Client: The site I'm asking about has a tyrosine on one of its strands, with a large ring and a hydroxyl on offer. The target is a NUDIX domain-containing protein from Bacillaceae: MQRIANCIIQYEGRILLLKKPRRGWWYLPGGKIIHEELLPDAIKREVYEETGLTVKSPVLRGILTHLVLDEDTYIEKRTMFIFQADSFTGTVNEKSAEGELAWVRVEDLSEMAMDEADRTVIKAVLEKKELLYGTFIYDHRRELQSHKMEFSSNTLS

My starting minibinder is: HEESEEDFFDEEALEELEREMNEYLRFIFEAIRAHNGDSPSSPKLFPQLLRFAKSTFKDLARVQGLSISDEEIQKLSLRAVLAQLSQ

Modelled complex:
Amino acid sequence: MQRIANCIIQYEGRILLLKKPRRGWWYLPGGKIIHEELLPDAIKREVYEETGLTVKSPVLRGILTHLVLDEDTYIEKRTMFIFQADSFTGTVNEKSAEGELAWVRVEDLSEMAMDEADRTVIKAVLEKKELLYGTFIYDHRRELQSHKMEFSSNTLS
Amino acid sequence: HEESEEDFFDEEALEELEREMNEYLRFIFEAIRAHNGDSPSSPKLFPQLLRFAKSTFKDLARVQGLSISDEEIQKLSLRAVLAQLSQ
């Protein structure tokens, strides 16, 4: 079971994205949660390692579940936690070991080379303050078969 | 007399966490049904859904910084899965 934490970091109408060299795609800063780490600590560590920024009071905004279906059995579950932060300290590392960093205007997301699921999630999180649920079902070849997204009716503060 | 204020605070936090879990599990089960029509009560799915619920419950507790025993996670997860099957 894999757990990933990503952060939407906002500053003056922009969000921070990382372009990874392998695909040339843009991603949210973040990474795998290791050991028994608390999620707020994990996202602060990952963001600092990748960007040089220390986010303040990151807030959970989304929980995305990825399921792999093999025949009639769900054999894999990956959980992605989406945090949002609009305050931070530090200076962006222009040369990250992970790739190129850029502050991208929210209205320019449609032009970015990135996963459509990620683009849709970012827009949803920026639209509403409620917790976003997402479930993505893949076949055994890791091809997306279906997905749904819904805002929680609960307030998890 | 070790009844601490944490008992009341933990109880309220656990109730909120259980509500979040139930809503999230409902959403997951609805997505599975929409995809392939399987019933959550299917003998093949129940153990898988219980494992998913336990993992998800632990993850949500970690999001909120709650320390919850494996025994409590098992109890709450089973209750949540059974609640979905009653629908």

Consultant: Every structure and binding effect here is a computational call, not a measurement. The starting binder has no reliable placement, so its contacts are unknown.

Client: Is K44->N + S55->E + R62->H, in the binder's second helix, deleterious to binding?

Consultant: No, it's predicted to be neutral. The placement stays uncertain, and the start remains the working design.

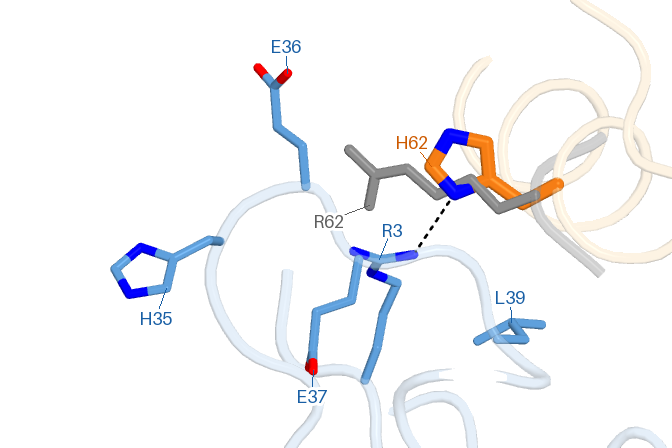
R62->H near target R3, E36 and E37, with old side chains gray, new ones orange and target residues blue. Each close-up shows one of several predicted models, with close polar atoms joined by dashes; the description keeps to bonds found in a majority of the models.

Client: Should R26->K + H35->T + V63->R, spanning both helices, be avoided?

Consultant: Yes, predicted binding drops. There are no dependable contacts to explain why.

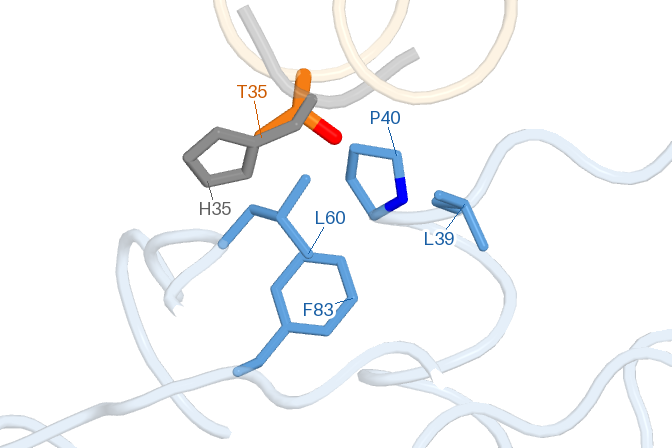
H35->T with target L39, P40, L60 and F83.

Client: Would dropping Y24->F + F27->L + A31->V, in the first helix, mean missing a better binder?

Consultant: No, expected binding declines, and these hydrophobic swaps leave the placement unresolved.

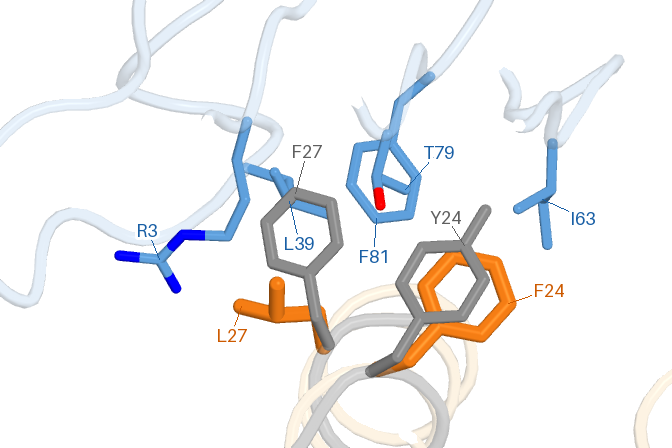
F27->L and Y24->F with target L39, I63 and F81.

Client: Tell me plainly whether A31->L + F52->Y + S55->Q helps or harms.

Consultant: It's predicted to harm. Each side chain grows, but without a settled pose I can't blame crowding.

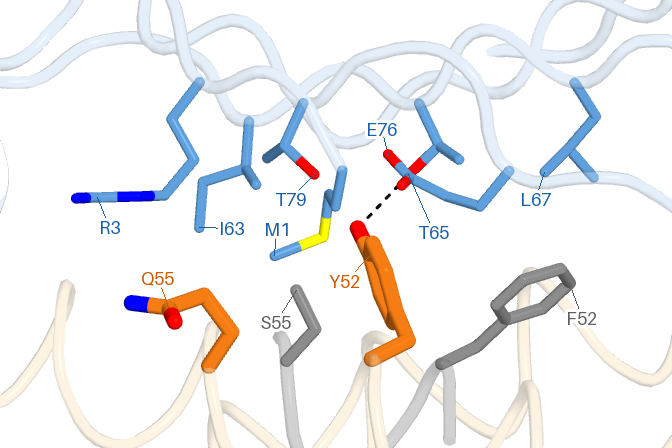
F52->Y and S55->Q with target M1, T65 and L67.

Client: Is Y24->M + A31->I + K44->M deleterious?

Consultant: Yes, as modelled, and again there's no trustworthy pose.

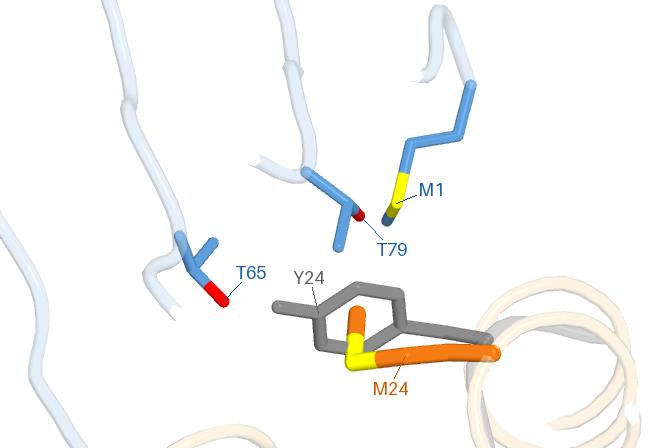
Y24->M with target M1, T65 and T79.

Client: Should I avoid E23->L + F27->V in the first helix, with V63->L in the second?

Consultant: No, predicted binding rises greatly, making this the working design. A credible pose appears. Binder L23 lies against target Y133, E150 and S152, and binder V27 against target Y133, G134 and K148. Binder L63 meets target P40 and L60.

Leucine plausibly covers the tyrosine without putting an acid beside target E150, while valine may fit the strand better than a bulky ring. No change is isolated, so the credit is shared.

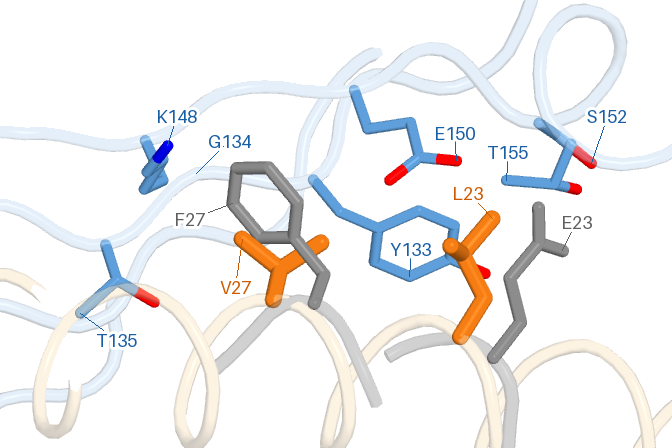
F27->V and E23->L with target Y133, G134, K148 and E150.

Client: Binder E20 hydrogen-bonds to target Y133 and S152, while binder N36 and Q48 graze target L69 and I75, respectively. Would I miss anything by dropping E20->Y + N36->Y + Q48->N?

Consultant: No, predicted binding falls sharply. Binder Y20 moves to target N154 and L156, Y36 reaches target L69, E71 and D72, and N48 meets target Y74. Those contacts apparently can't replace the glutamate's hydrogen bonds, and the second helix also loses packing on target L38 and L39.

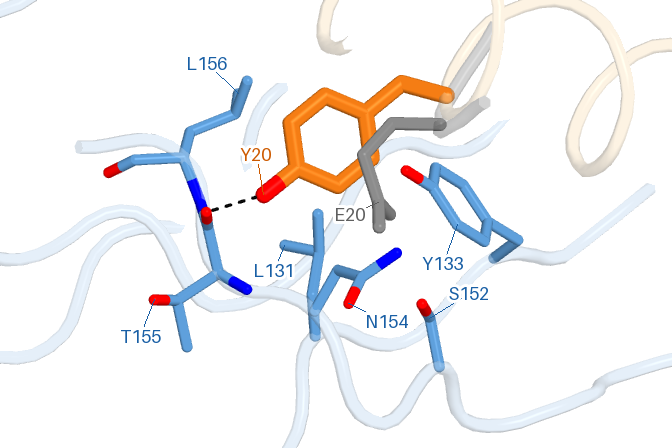
E20->Y with target Y133, S152, N154 and L156.

Client: Binder L23 covers target Y133, A31 sits against target T135 and K148, and F52 against target M1, L67 and K77. Does L23->Y + A31->S + F52->M help or harm?

Consultant: It harms badly in the prediction, and the pose becomes unreliable. Tyrosine may fit poorly at 23, serine adds polarity to a close contact, and methionine gives up a flat ring. Any could be responsible.

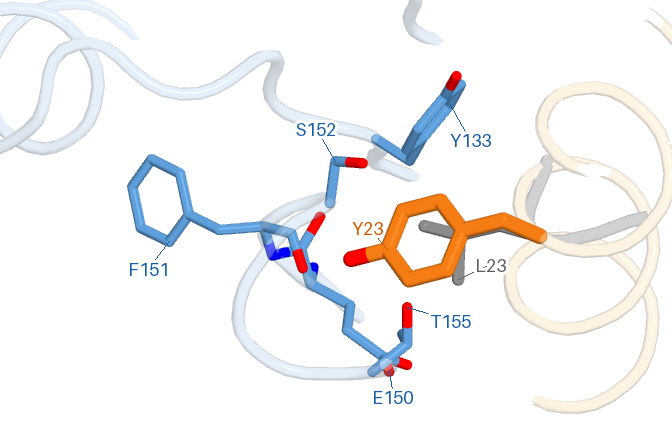
L23->Y overlaid on the earlier pose, with target Y133, E150 and S152.

Client: Is L23->A + I32->A + H35->W deleterious? Besides that leucine's contacts, binder I32 touches target L67, and H35 touches target L69, I137 and Q145.

Consultant: Yes, severely so by prediction, with no dependable placement left. The alanines remove hydrophobic surface, and tryptophan may be too bulky.

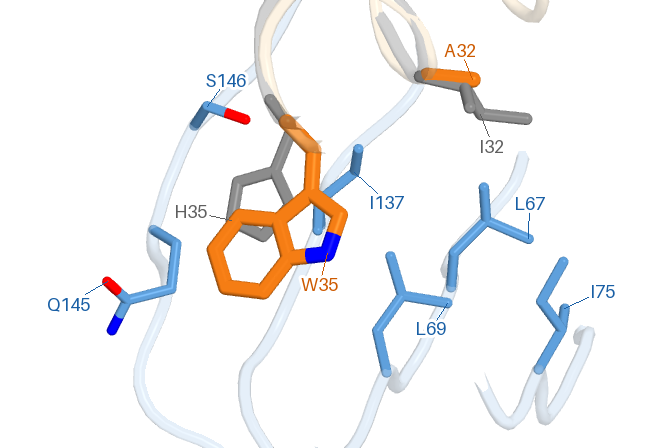
H35->W and I32->A with target L67, L69 and I137.

Client: Should H35->K + S42->N + R51->E be avoided? It replaces that same histidine, plus binder loop residue S42, which skims target T73, and R51, which skims target M1.

Consultant: No, it boosts predicted binding and becomes the working design. Binder K35 keeps the histidine's partners, N42 rests on target D72, and E51 has no lasting contact. Binder A31 gains a backbone hydrogen bond to target S146, while I32 leaves target L67. Lysine's flexible stem may let the helix settle, though the changes can't be separated.

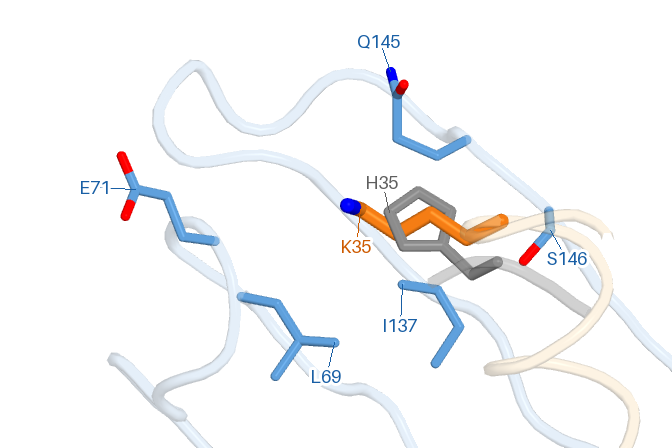
H35->K with target L69, I137 and Q145.

Client: I'm tempted to drop E5->V + E20->A + D59->A. Binder E5 has no stable partner, E20 bonds to target Y133, and D59 forms a salt bridge with target R3 beside L39 and F81. Would I lose a better binder?

Consultant: No, expected binding is far weaker. The binder docks differently, with A20 brushing target T79 and F81, A59 on target Y133, and V5 still free. The lost polar pairs probably helped set its orientation.

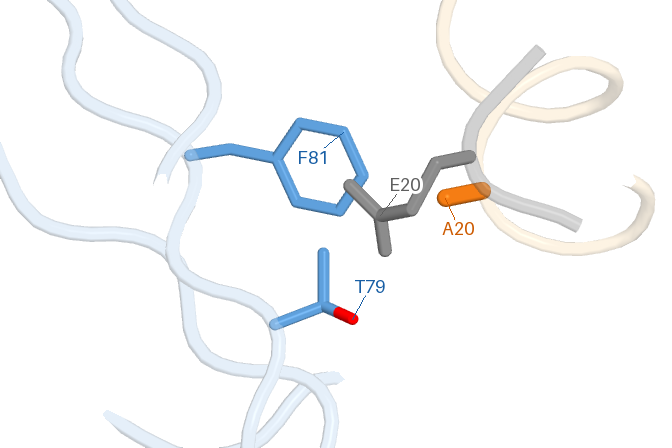
E20->A with target T79 and F81, the old binder overlaid on the new pose.

Client: Does E30->D + L45->V + D59->A help or harm? Binder E30 leans on target K148 near the like-charged E150, L45 touches target Y74, and D59 pairs with target R3.

Consultant: It's predicted to do great harm, leaving the pose in doubt. The salt bridge can't form, and the other shortened side chains may no longer reach.

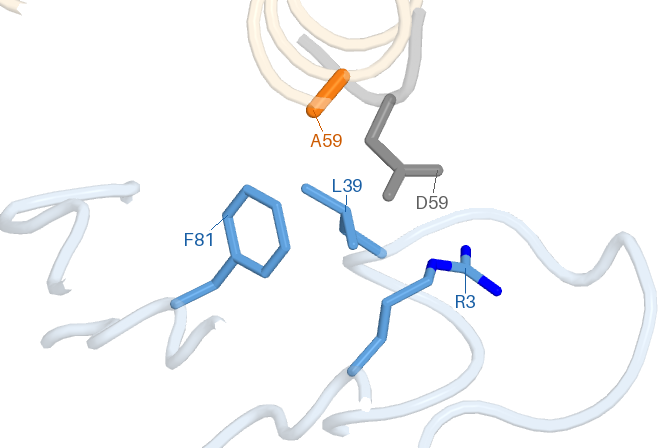
D59->A overlaid on the earlier pose, with target R3, L39 and F81.

Client: Is E2->N + A34->Q + S39->L deleterious? Binder E2 and S39 are in loops without regular partners, and A34 just brushes target S146 and K148.

Consultant: No, it's computed as neutral, so the working design stays. Binder Q34 settles against target S146 and the loop positions remain free, suggesting tolerant margins.

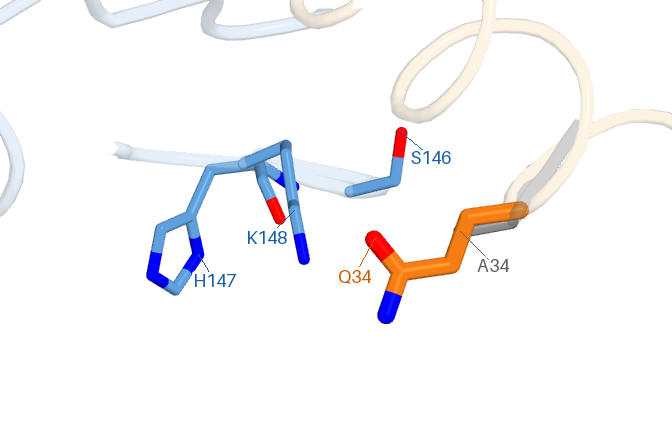
A34->Q with target S146, H147 and K148.

Client: Should I avoid A34->Q + S55->V + L60->I? Besides that alanine, binder S55 touches target M1, and binder L60 grazes target L60, I63 and Y133.

Consultant: Not necessarily; predicted binding is about level, and I keep the working design. Binder Q34 skims target S146 and H147, V55 still meets target M1, and I60 packs against target I63 and F81. Extra hydrophobic contact brings no evident gain here.

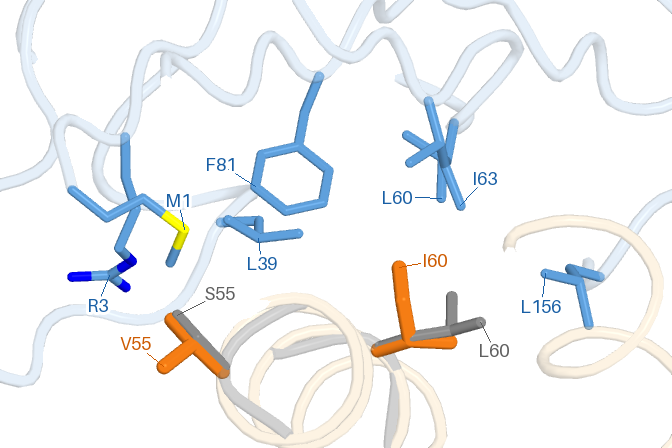
L60->I and S55->V with target M1, I63 and F81.

Client: Binder R26 forms a salt bridge with target E150, K35 lies across target L69, I137 and Q145, and K44 grazes target D72. Would dropping R26->S + K35->L + K44->Y cost me a better binder?

Consultant: No, modelled binding collapses, along with confidence in the pose. Each change removes a positive charge near acidic target residues. The lost salt bridge is a likely contributor.

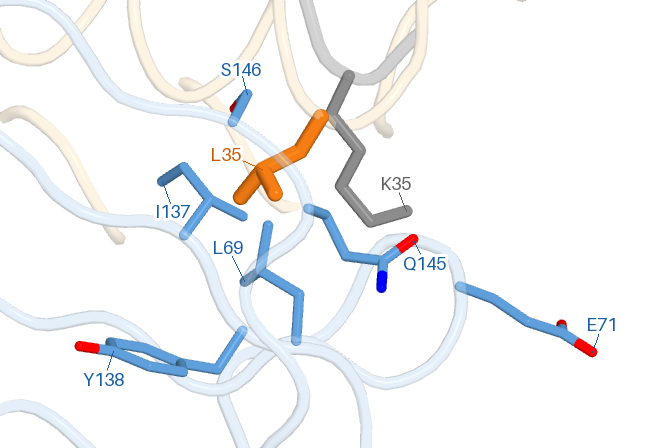
K35->L overlaid on the earlier pose, with target L69, E71 and I137.

Client: Binder E20 and L23 contact target Y133, and R26 pairs with target E150. Plainly, does E20->D + L23->A + R26->Q help or harm?

Consultant: It harms, with a large predicted loss. The pose shifts: binder D20 hydrogen-bonds to target T79, A23 meets target L39, and Q26 brushes target L38. Contacts with target T135, I137 and S146 disappear too. Reach and charge both seem to matter for holding this helix in place.

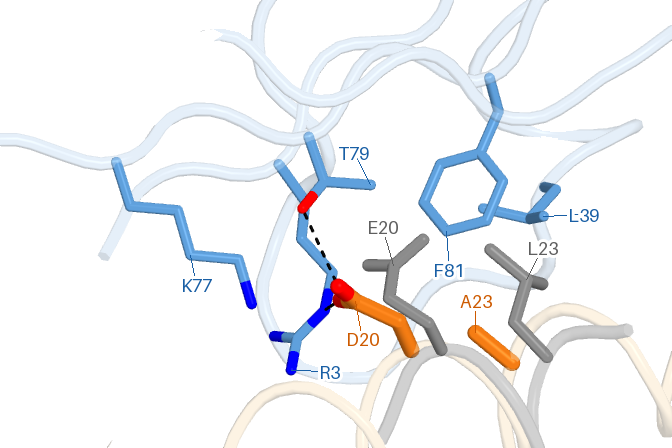
E20->D and L23->A with target L39, T79 and F81, the old binder overlaid on the new pose.

Client: Is K44->N + L45->Y + D59->Q deleterious? The old residues graze target D72, touch target Y74 and pair with target R3, respectively.

Consultant: Yes, strongly, in the prediction. The binder docks another way, with N44 and Y45 disengaged and Q59 on target Y133. Neither glutamine nor alanine supplies aspartate's charge, which could explain why every mutant at 59 suffers, though each carries other changes.

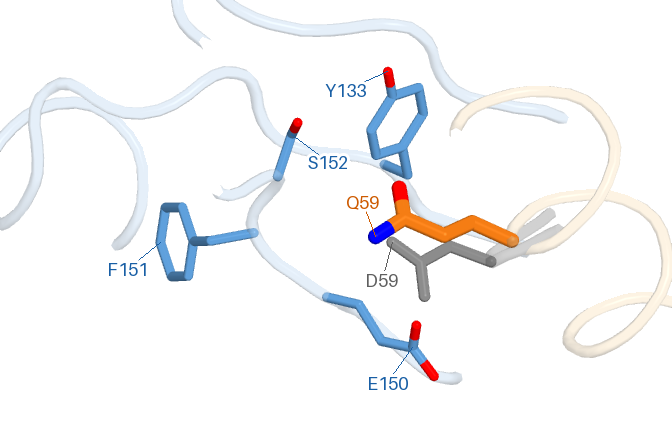
D59->Q with target Y133, E150 and S152, the old binder overlaid on the new pose.

Client: Which design comes out best?

Consultant: The one carrying E23->L + F27->V + V63->L and H35->K + S42->N + R51->E. Its modelled interface is confident, and its predicted binding far exceeds the start's: HEESEEDFFDEEALEELEREMNLYLRVIFEAIRAKNGDSPSNPKLFPQLLEFAKSTFKDLARLQGLSISDEEIQKLSLRAVLAQLSQ

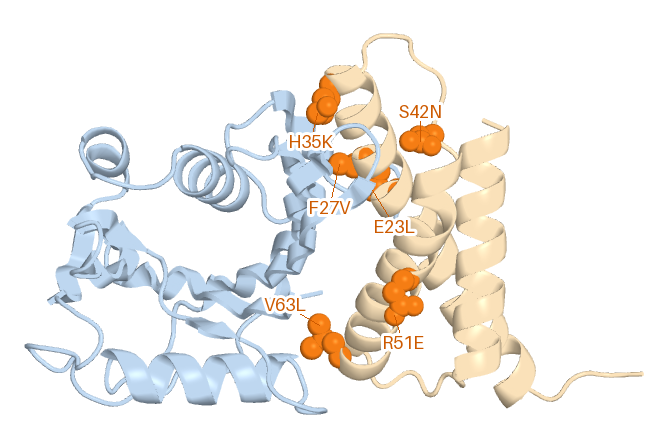
The whole final complex, target pale blue and binder pale orange, with side chains that differ from the start as orange spheres.

Client: So what does this target want?

Consultant: The predictions favor a first helix that covers target Y133 with binder L23, Y24 and V27, and hydrogen-bonds to it through the long acid E20. They favor positive R26 opposite target E150, small A31 against the strands, and flexible K35 across target L69 and I137.

On the second helix, they favor hydrophobic L45 on target Y74, aromatic F52 by target L67, negative D59 opposite target R3, and L63 against target P40 and L60.

Binder positions 2, 34, 39, 55 and 60 look tolerant. Avoid removing the charges at 20, 26 and 59, shrinking L23, or putting large rings at 23 and 35, bearing in mind that these cautions all come from combined changes.